# Designing a minibinder against a DUF4440 domain-containing protein

The target is a DUF4440 domain-containing protein, possibly one domain of it. Its site combines hydrophobic strand residues (W59, F127, F147), a helix carrying I82, D85 and L86, and charged neighbors such as E69 and K73.

Target sequence: MLRFTLITLALVLPTTAWSQEVDAKKLAQTILDQGSAMYDTKNAAAMAATYTDDAKIFWYSKKDSGEVELGTKSGRAEIEGIYRDLFKDPNEKTTSKNSVEYARFIAPDLMIVQGIFQPNVANPGKFPFVQLRIKEGDKWLMKTLQFFVVSQD

The 65-residue starting binder, which is the first running best: DLESEMFDILRKFRKEGITKYKEILRRLKEEYGIDADDPEFREFRPEFLFILYLVYGGRYAKFDS

The predicted pose of the binder on its target:
């Protein structure tokens, strides 16, 4: 069991850094559970709608030389195109999963989320990610999504 | 466009059970005329690896050393 290092802080403030992190992590896990359920519907437009209009996807990959390459996609239209290409096989049914490892409010309407996406829980493949969520009305949309393209094993 | 075509090609290879990176590259060259040694492919490589990672569900085809 983890020690509660917040004992020295809990007497001073109604909200603490540890309490805010727990609240953010619970919110993020709820949002991302809804996201993985939506991913399983294979609906590209619905997935794109979870991004801001000006959203960006970044991915990092490593060359054999050790050099890191960066790729990007920008805007909801390009992002929808990725999902449309990815979901072209309507007969492939899979169950995905998001696991939030860390989340924190940077501002009342900004949340950083770190976790792992499994596009198919029957397979060992995983997408480590970091995303920035921004609140637009009552919705938390992805402003940025960063993937880490890692080699097998 | 090349990105959409690459999704289609790699999905086909995945369904055929192709798991080795060198075999993917060999078939891309032999069957589709897409040569990994071309300078234009070098500029496309980040997109190629992204598409490969997406299509293979977070698993790369194994890279032979």
């Amino acid at each position: 069991m983890l020690r509660f290092t917040l004992i020295t802080l809990a007497l001073v403030l109604p909200t603490t850094a540890w309490s805010q992190e727990v609240d953010a992590k619970k919110l993020a896990q709820t949002i991302l559970d809804q996201g993985s359920a939506m991913y399983d519907t294979k609906n590209a437009a619905a997935m794109a709608a979870t991004y801001t209009d000006d959203a960006k996807i970044f991915w990092y990959s490593k060359k054999d030389s050790g050099e890191v390459e960066l790729g990007t996609k920008s805007g909801r239209a390009e992002i929808e195109g990725i999902y449309r290409d990815l979901f072209k096989d309507p007969n492939e049914k899979t169950t995905s999963k998001n696991s939030v490892e860390y989340a924190r409010f940077i501002a009342p309407d900004l949340m950083i989320v770190q976790g792992i996406f499994q596009p198919n829980v029957a397979n060992p493949g995983k997408f480590p990610f970091v995303q920035l969520r921004i609140k637009e009305g009552d919705k938390w949309l992805m402003k940025t999504l960063q993937f880490f393209v890692v080699s097998q094993d | 466009d090349l990105e959409s075509e690459m999704f289609d090609i790699l999905r086909k290879f995945r369904k055929e059970g192709i798991t080795k990176y060198k075999e993917i590259l060999r078939r891309l060259k032999e069957e589709y005329g897409i040569d990994a040694d071309d300078p234009e492919f070098r500029e496309f490589r980040p997109e190629f690896l992204f598409i490969l990672y997406l299509v293979y569900g977070g698993r790369y085809a194994k890279f032979d050393s």

All structures and changes in binding here are predicted, not measured. Replacements are always in the binder.

## 1. R14->H, A61->V, K62->R

Problem: Do these replacements strengthen the binder's hold?

Solution: No, predicted binding weakens. Binder R14 loses its salt bridge to target E92, while positions 61 and 62 make no steady contact. Binder R45 also ends up near like-charged target K63. Either change could contribute.

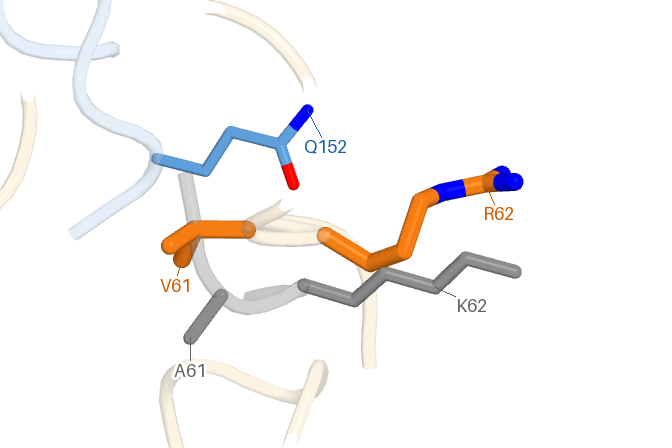
Binder K62->R and A61->V near target Q152, with old side chains gray, new ones orange and target residues blue. The close-ups each come from a single predicted structure, whose polar contacts are dashed; a bond that most other predictions lack is treated as absent in the text.

## 2. E3->K, R14->E, E47->Q

Problem: Weaker or stronger with this trio?

Solution: Much weaker in the model, with no reliable placement on the target. Binder E3 and R14 originally pair with target K73 and E92, so reversing their charges may create repulsion. The effect of replacing E47, beside target W59, cannot be separated.

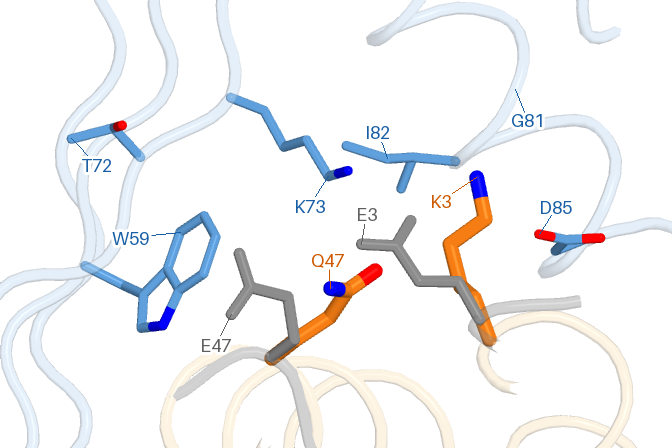
Binder E3->K and E47->Q with target W59, K73 and D85.

## 3. F7->R, Y53->F, L54->M

Problem: Are these replacements likely to hurt the interaction?

Solution: Yes, severely, the prediction says, and docking becomes uncertain. In the running best, F7 lies against target D85 and L86, L54 meets target F127, and Y53 hydrogen-bonds to the target backbone. Putting a charge at the hydrophobic F7 contact is one possible cause.

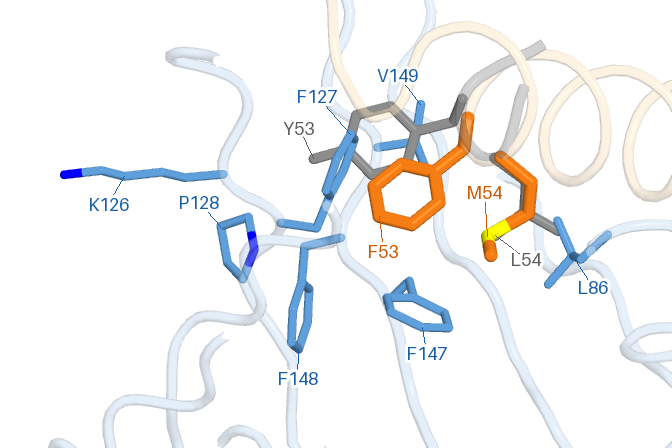
Binder Y53->F and L54->M with target F127, F148 and V149.

## 4. E47->M

Problem: Does E47->M tighten the grip?

Solution: Yes, predicted binding strengthens, making this the running best. Both side chains rest on target W59, but uncharged methionine probably suits its ring better than a carboxylate does. The gain comes although binder F50 loses touch with target I82.

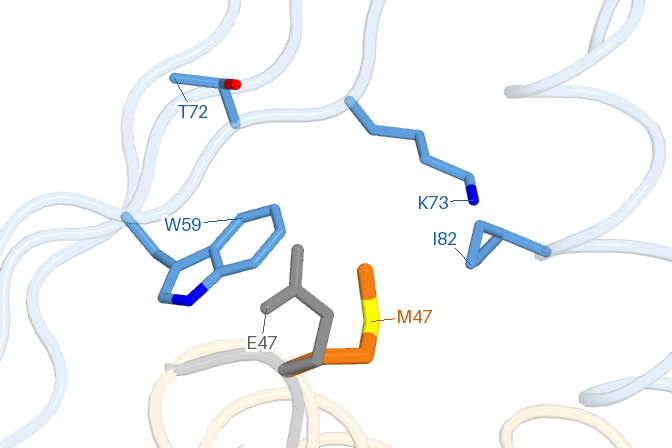
Binder E47->M beside target W59 and K73.

## 5. M47->F

Problem: Weaker or stronger with M47->F?

Solution: Far weaker, as computed. Phenylalanine keeps the contact with target W59 and reaches I82, but the binder shifts. The rigid ring may not fit where methionine can bend.

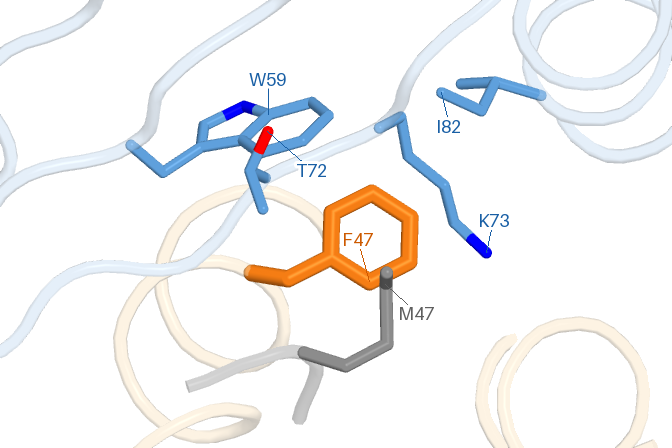
Binder M47->F with target W59 and I82.

## 6. R11->P, L49->M, L54->I

Problem: Would you expect this combination to hurt?

Solution: Yes, predicted binding drops sharply and no dependable pose emerges. Proline cannot reproduce R11's hydrogen bond to the backbone of target D85 and may disrupt the binder's first helix. The replacements facing target S61 and F127 could also matter.

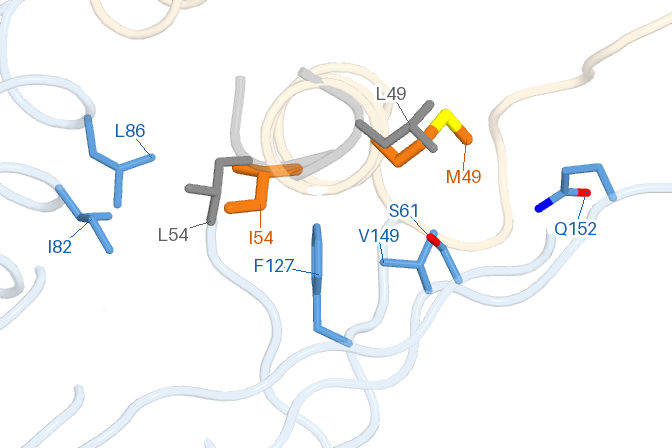
Binder L54->I and L49->M with target S61, F127 and V149.

## 7. R11->K, R14->K, L49->P

Problem: Do these replacements strengthen binding?

Solution: No, it is predicted to be much weaker. Binder K11 still hydrogen-bonds to the target backbone, position 14 has no steady partner before or after, and P49 rests on target S61. The contacts explain little, though proline may strain the binder's third helix.

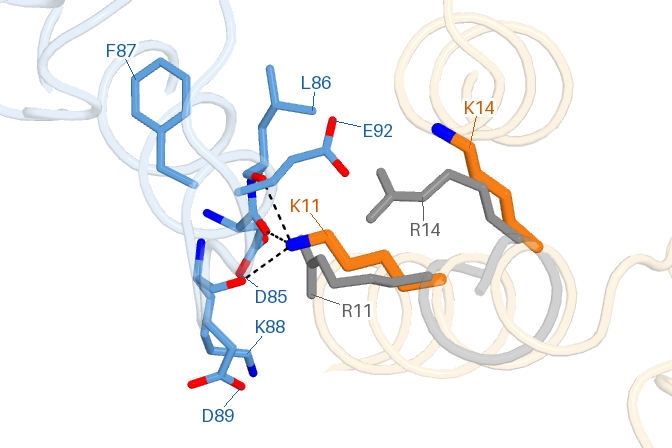
Binder R11->K and R14->K near target D85, L86 and D89.

## 8. R11->Y

Problem: Weaker or stronger with R11->Y?

Solution: Far weaker in the model, which cannot settle the binder's position. Arginine bonds to the backbone of target D85 and lies against D89. Its reach and positive charge probably suit this acidic patch.

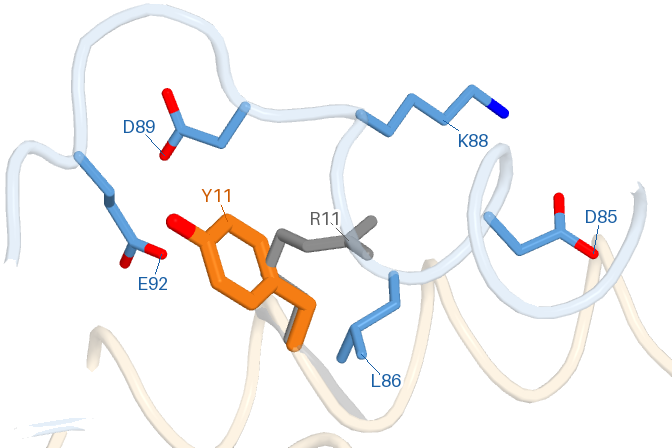
Binder R11->Y, laid onto the earlier pose, near target D85 and D89.

## 9. F7->R, Y21->F, L54->Y

Problem: Is this set likely to harm the interaction?

Solution: Yes, the predicted loss is large, with no trustworthy pose. F7->R again accompanies a collapse, but so does replacing L54, which faces target F127. Replacing Y21, near target Q152 and D153, further clouds the cause.

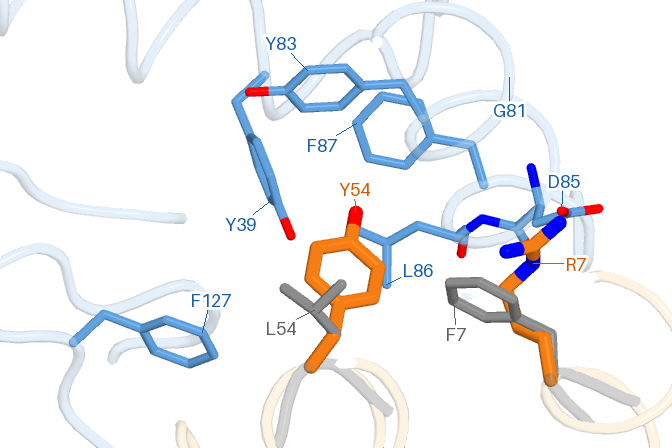
Binder F7->R and L54->Y, laid onto the earlier pose, near target D85, L86 and F127.

## 10. F50->L, K62->I

Problem: Does this pair improve the hold?

Solution: No, computed binding weakens. Binder F50 spans target I57, W59 and F147, whereas leucine misses I57 and may underfill that surface. Binder position 62 also loses its faint contact with target S151 and Q152.

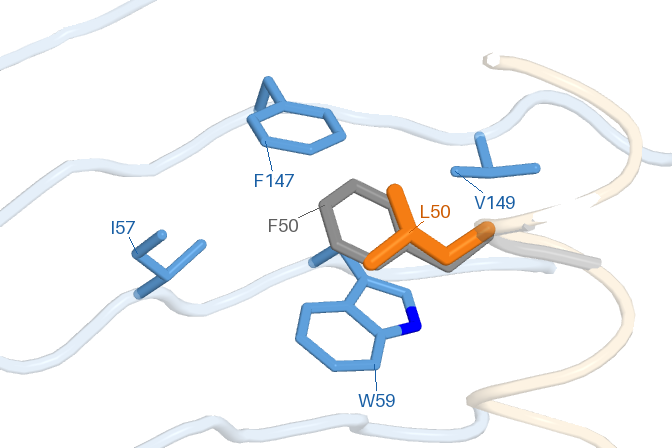
Binder F50->L with target I57, W59 and F147.

## 11. F7->M, L49->T, F50->Y

Problem: Weaker or stronger with all three?

Solution: Much weaker by prediction, and the pose is unresolved. Both phenylalanines touch hydrophobic target residues, while L49 only grazes the target. Losing the ring at 7 or adding a hydroxyl at 50 could be costly, but neither is tested alone.

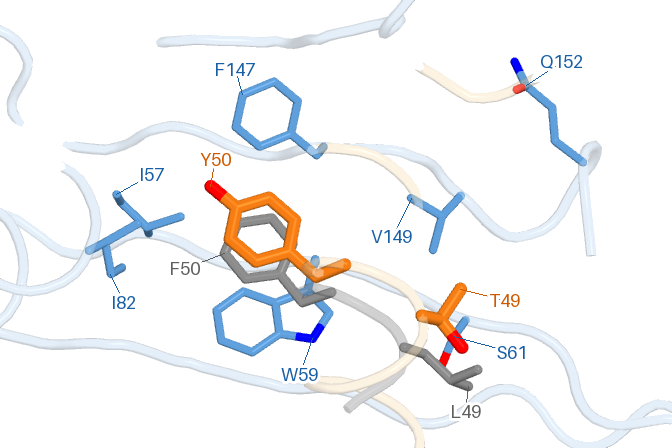
Binder F50->Y and L49->T with target W59, S61 and F147.

## 12. M47->V

Problem: Is M47->V likely to hurt?

Solution: Yes, predicted binding falls. Valine still touches target W59, and binder F50 regains target I82. Alongside the glutamate and phenylalanine results, this suggests that position 47 favors a long, flexible, nonpolar side chain.

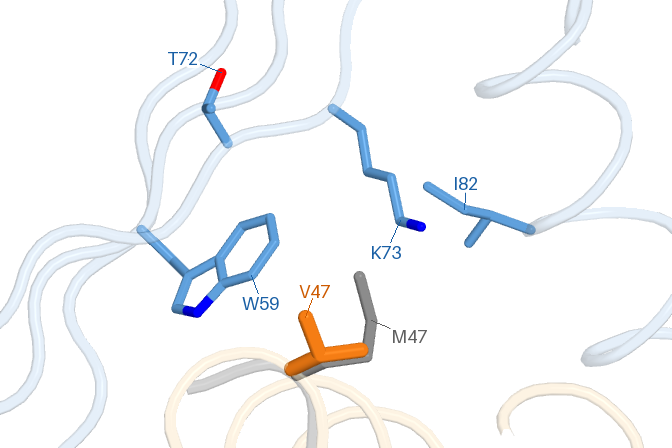
Binder M47->V with target W59 and I82.

## 13. S4->R, F50->M

Problem: Do these replacements strengthen the interaction?

Solution: No, modelled binding is far weaker, without a credible placement. Small S4 hydrogen-bonds to target D85, where arginine may be too bulky. Methionine also removes F50's ring from the hydrophobic strands.

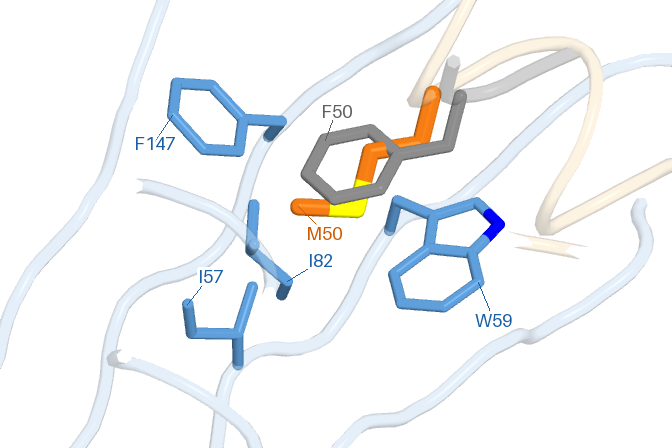
Binder F50->M with target I57, W59 and F147.

## 14. Y60->V

Problem: Weaker or stronger with Y60->V?

Solution: Neither, as predicted, so the running best stays. Valine only brushes target Q152, where tyrosine packs, and binder K62 picks up target D153. This loop tyrosine seems dispensable.

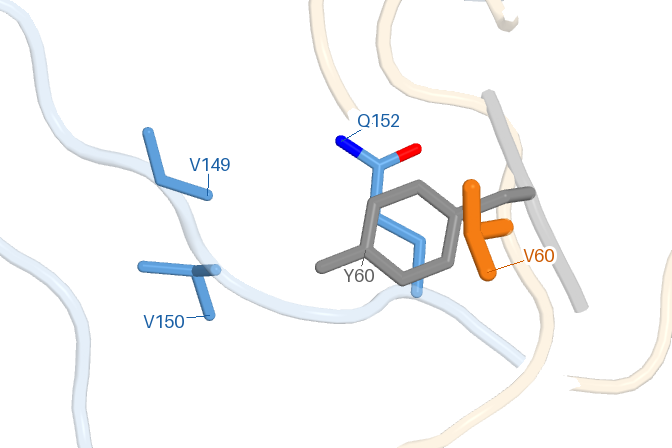
Binder Y60->V near target V149, V150 and Q152.

## 15. Y21->F

Problem: Should we expect Y21->F to hurt?

Solution: No, predicted binding is about the same, and the replacement is not kept. Contact with target Q152 and D153 disappears, suggesting it contributes little. Y21->F is therefore an unlikely culprit in variant 9.

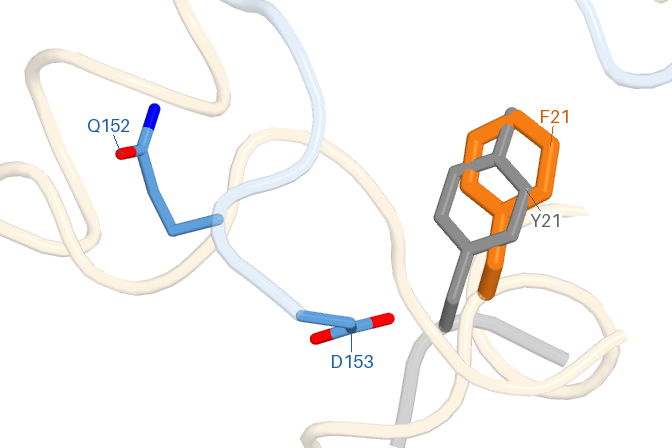
Binder Y21->F near target Q152 and D153.

## 16. E3->Q, R45->H

Problem: Does this pair strengthen the hold?

Solution: Yes, computed binding improves, and both replacements join the running best. Binder Q3 trades a salt bridge with target K73 for hydrogen bonds to K73 and D85. Binder H45 trades one with target E69 for a hydrogen bond and packing, and also touches target K63. Neutral polar groups may suit these mixed-charge surroundings, though neither replacement earns sole credit.

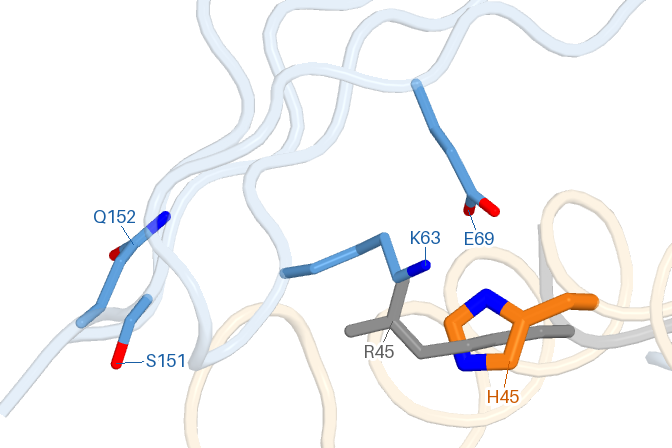
Binder R45->H with target K63 and E69.

## 17. L2->R, L49->M, Y53->A

Problem: Weaker or stronger with these replacements?

Solution: Stronger in the model, so all three are kept. Position 2 has no steady contact before or after, and M49 rests on target S61 as leucine does. A53 keeps target F127 and V149 but gives up V150 and S151. Meanwhile, binder L54 moves from target F127 to L86 and F147, and F50 regains target I82. The smaller residue may let the helix settle, but its effect is not isolated.

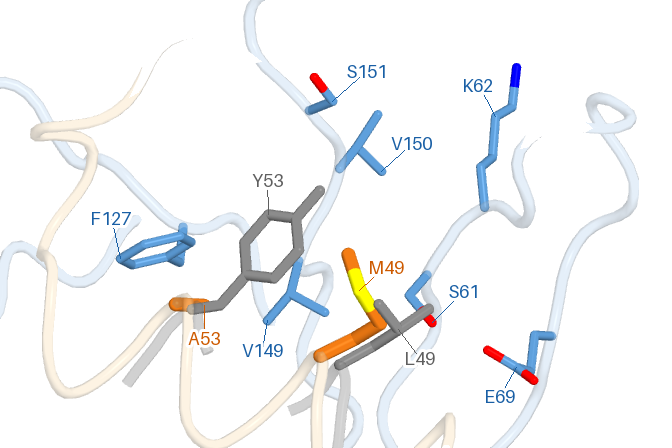
Binder Y53->A and L49->M with target S61, F127 and V149.

## What this target wants

Variant 17 is the overall best, carrying L2->R, E3->Q, R45->H, E47->M, L49->M and Y53->A. It has a confidently modelled interface and is predicted to bind far better than the start.

Final sequence: DRQSEMFDILRKFRKEGITKYKEILRRLKEEYGIDADDPEFREFHPMFMFILALVYGGRYAKFDS

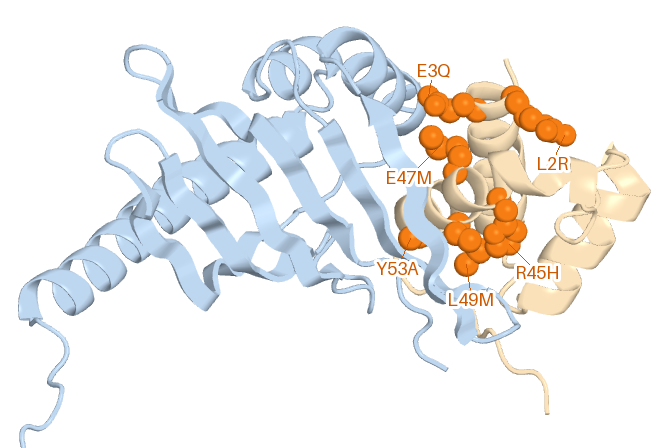
The final complex, with the target pale blue, the binder pale orange and side chains that differ from the start as orange spheres.

The predictions favor a hydrophobic face on the binder's third helix: P46 and flexible M47 on target W59, aromatic F50 against W59, I82 and F147, and L54 against L86 and F147. Small A53 is accommodated, and H45 supplies a polar partner for target E69.

On the first helix, they favor keeping F7 against target L86 and R11 at the backbone of D85. Polar Q3 and S4 also engage D85, while binder D8, R14 and K15 complement target K88, E92 and D89. The tyrosines at binder positions 21 and 60 appear to matter little.

The clearest things to avoid are phenylalanine or valine at 47 and tyrosine at 11. Combined variants also caution against prolines at 11 and 49, charge reversals at 3 and 14, and replacing F7, F50 or L54.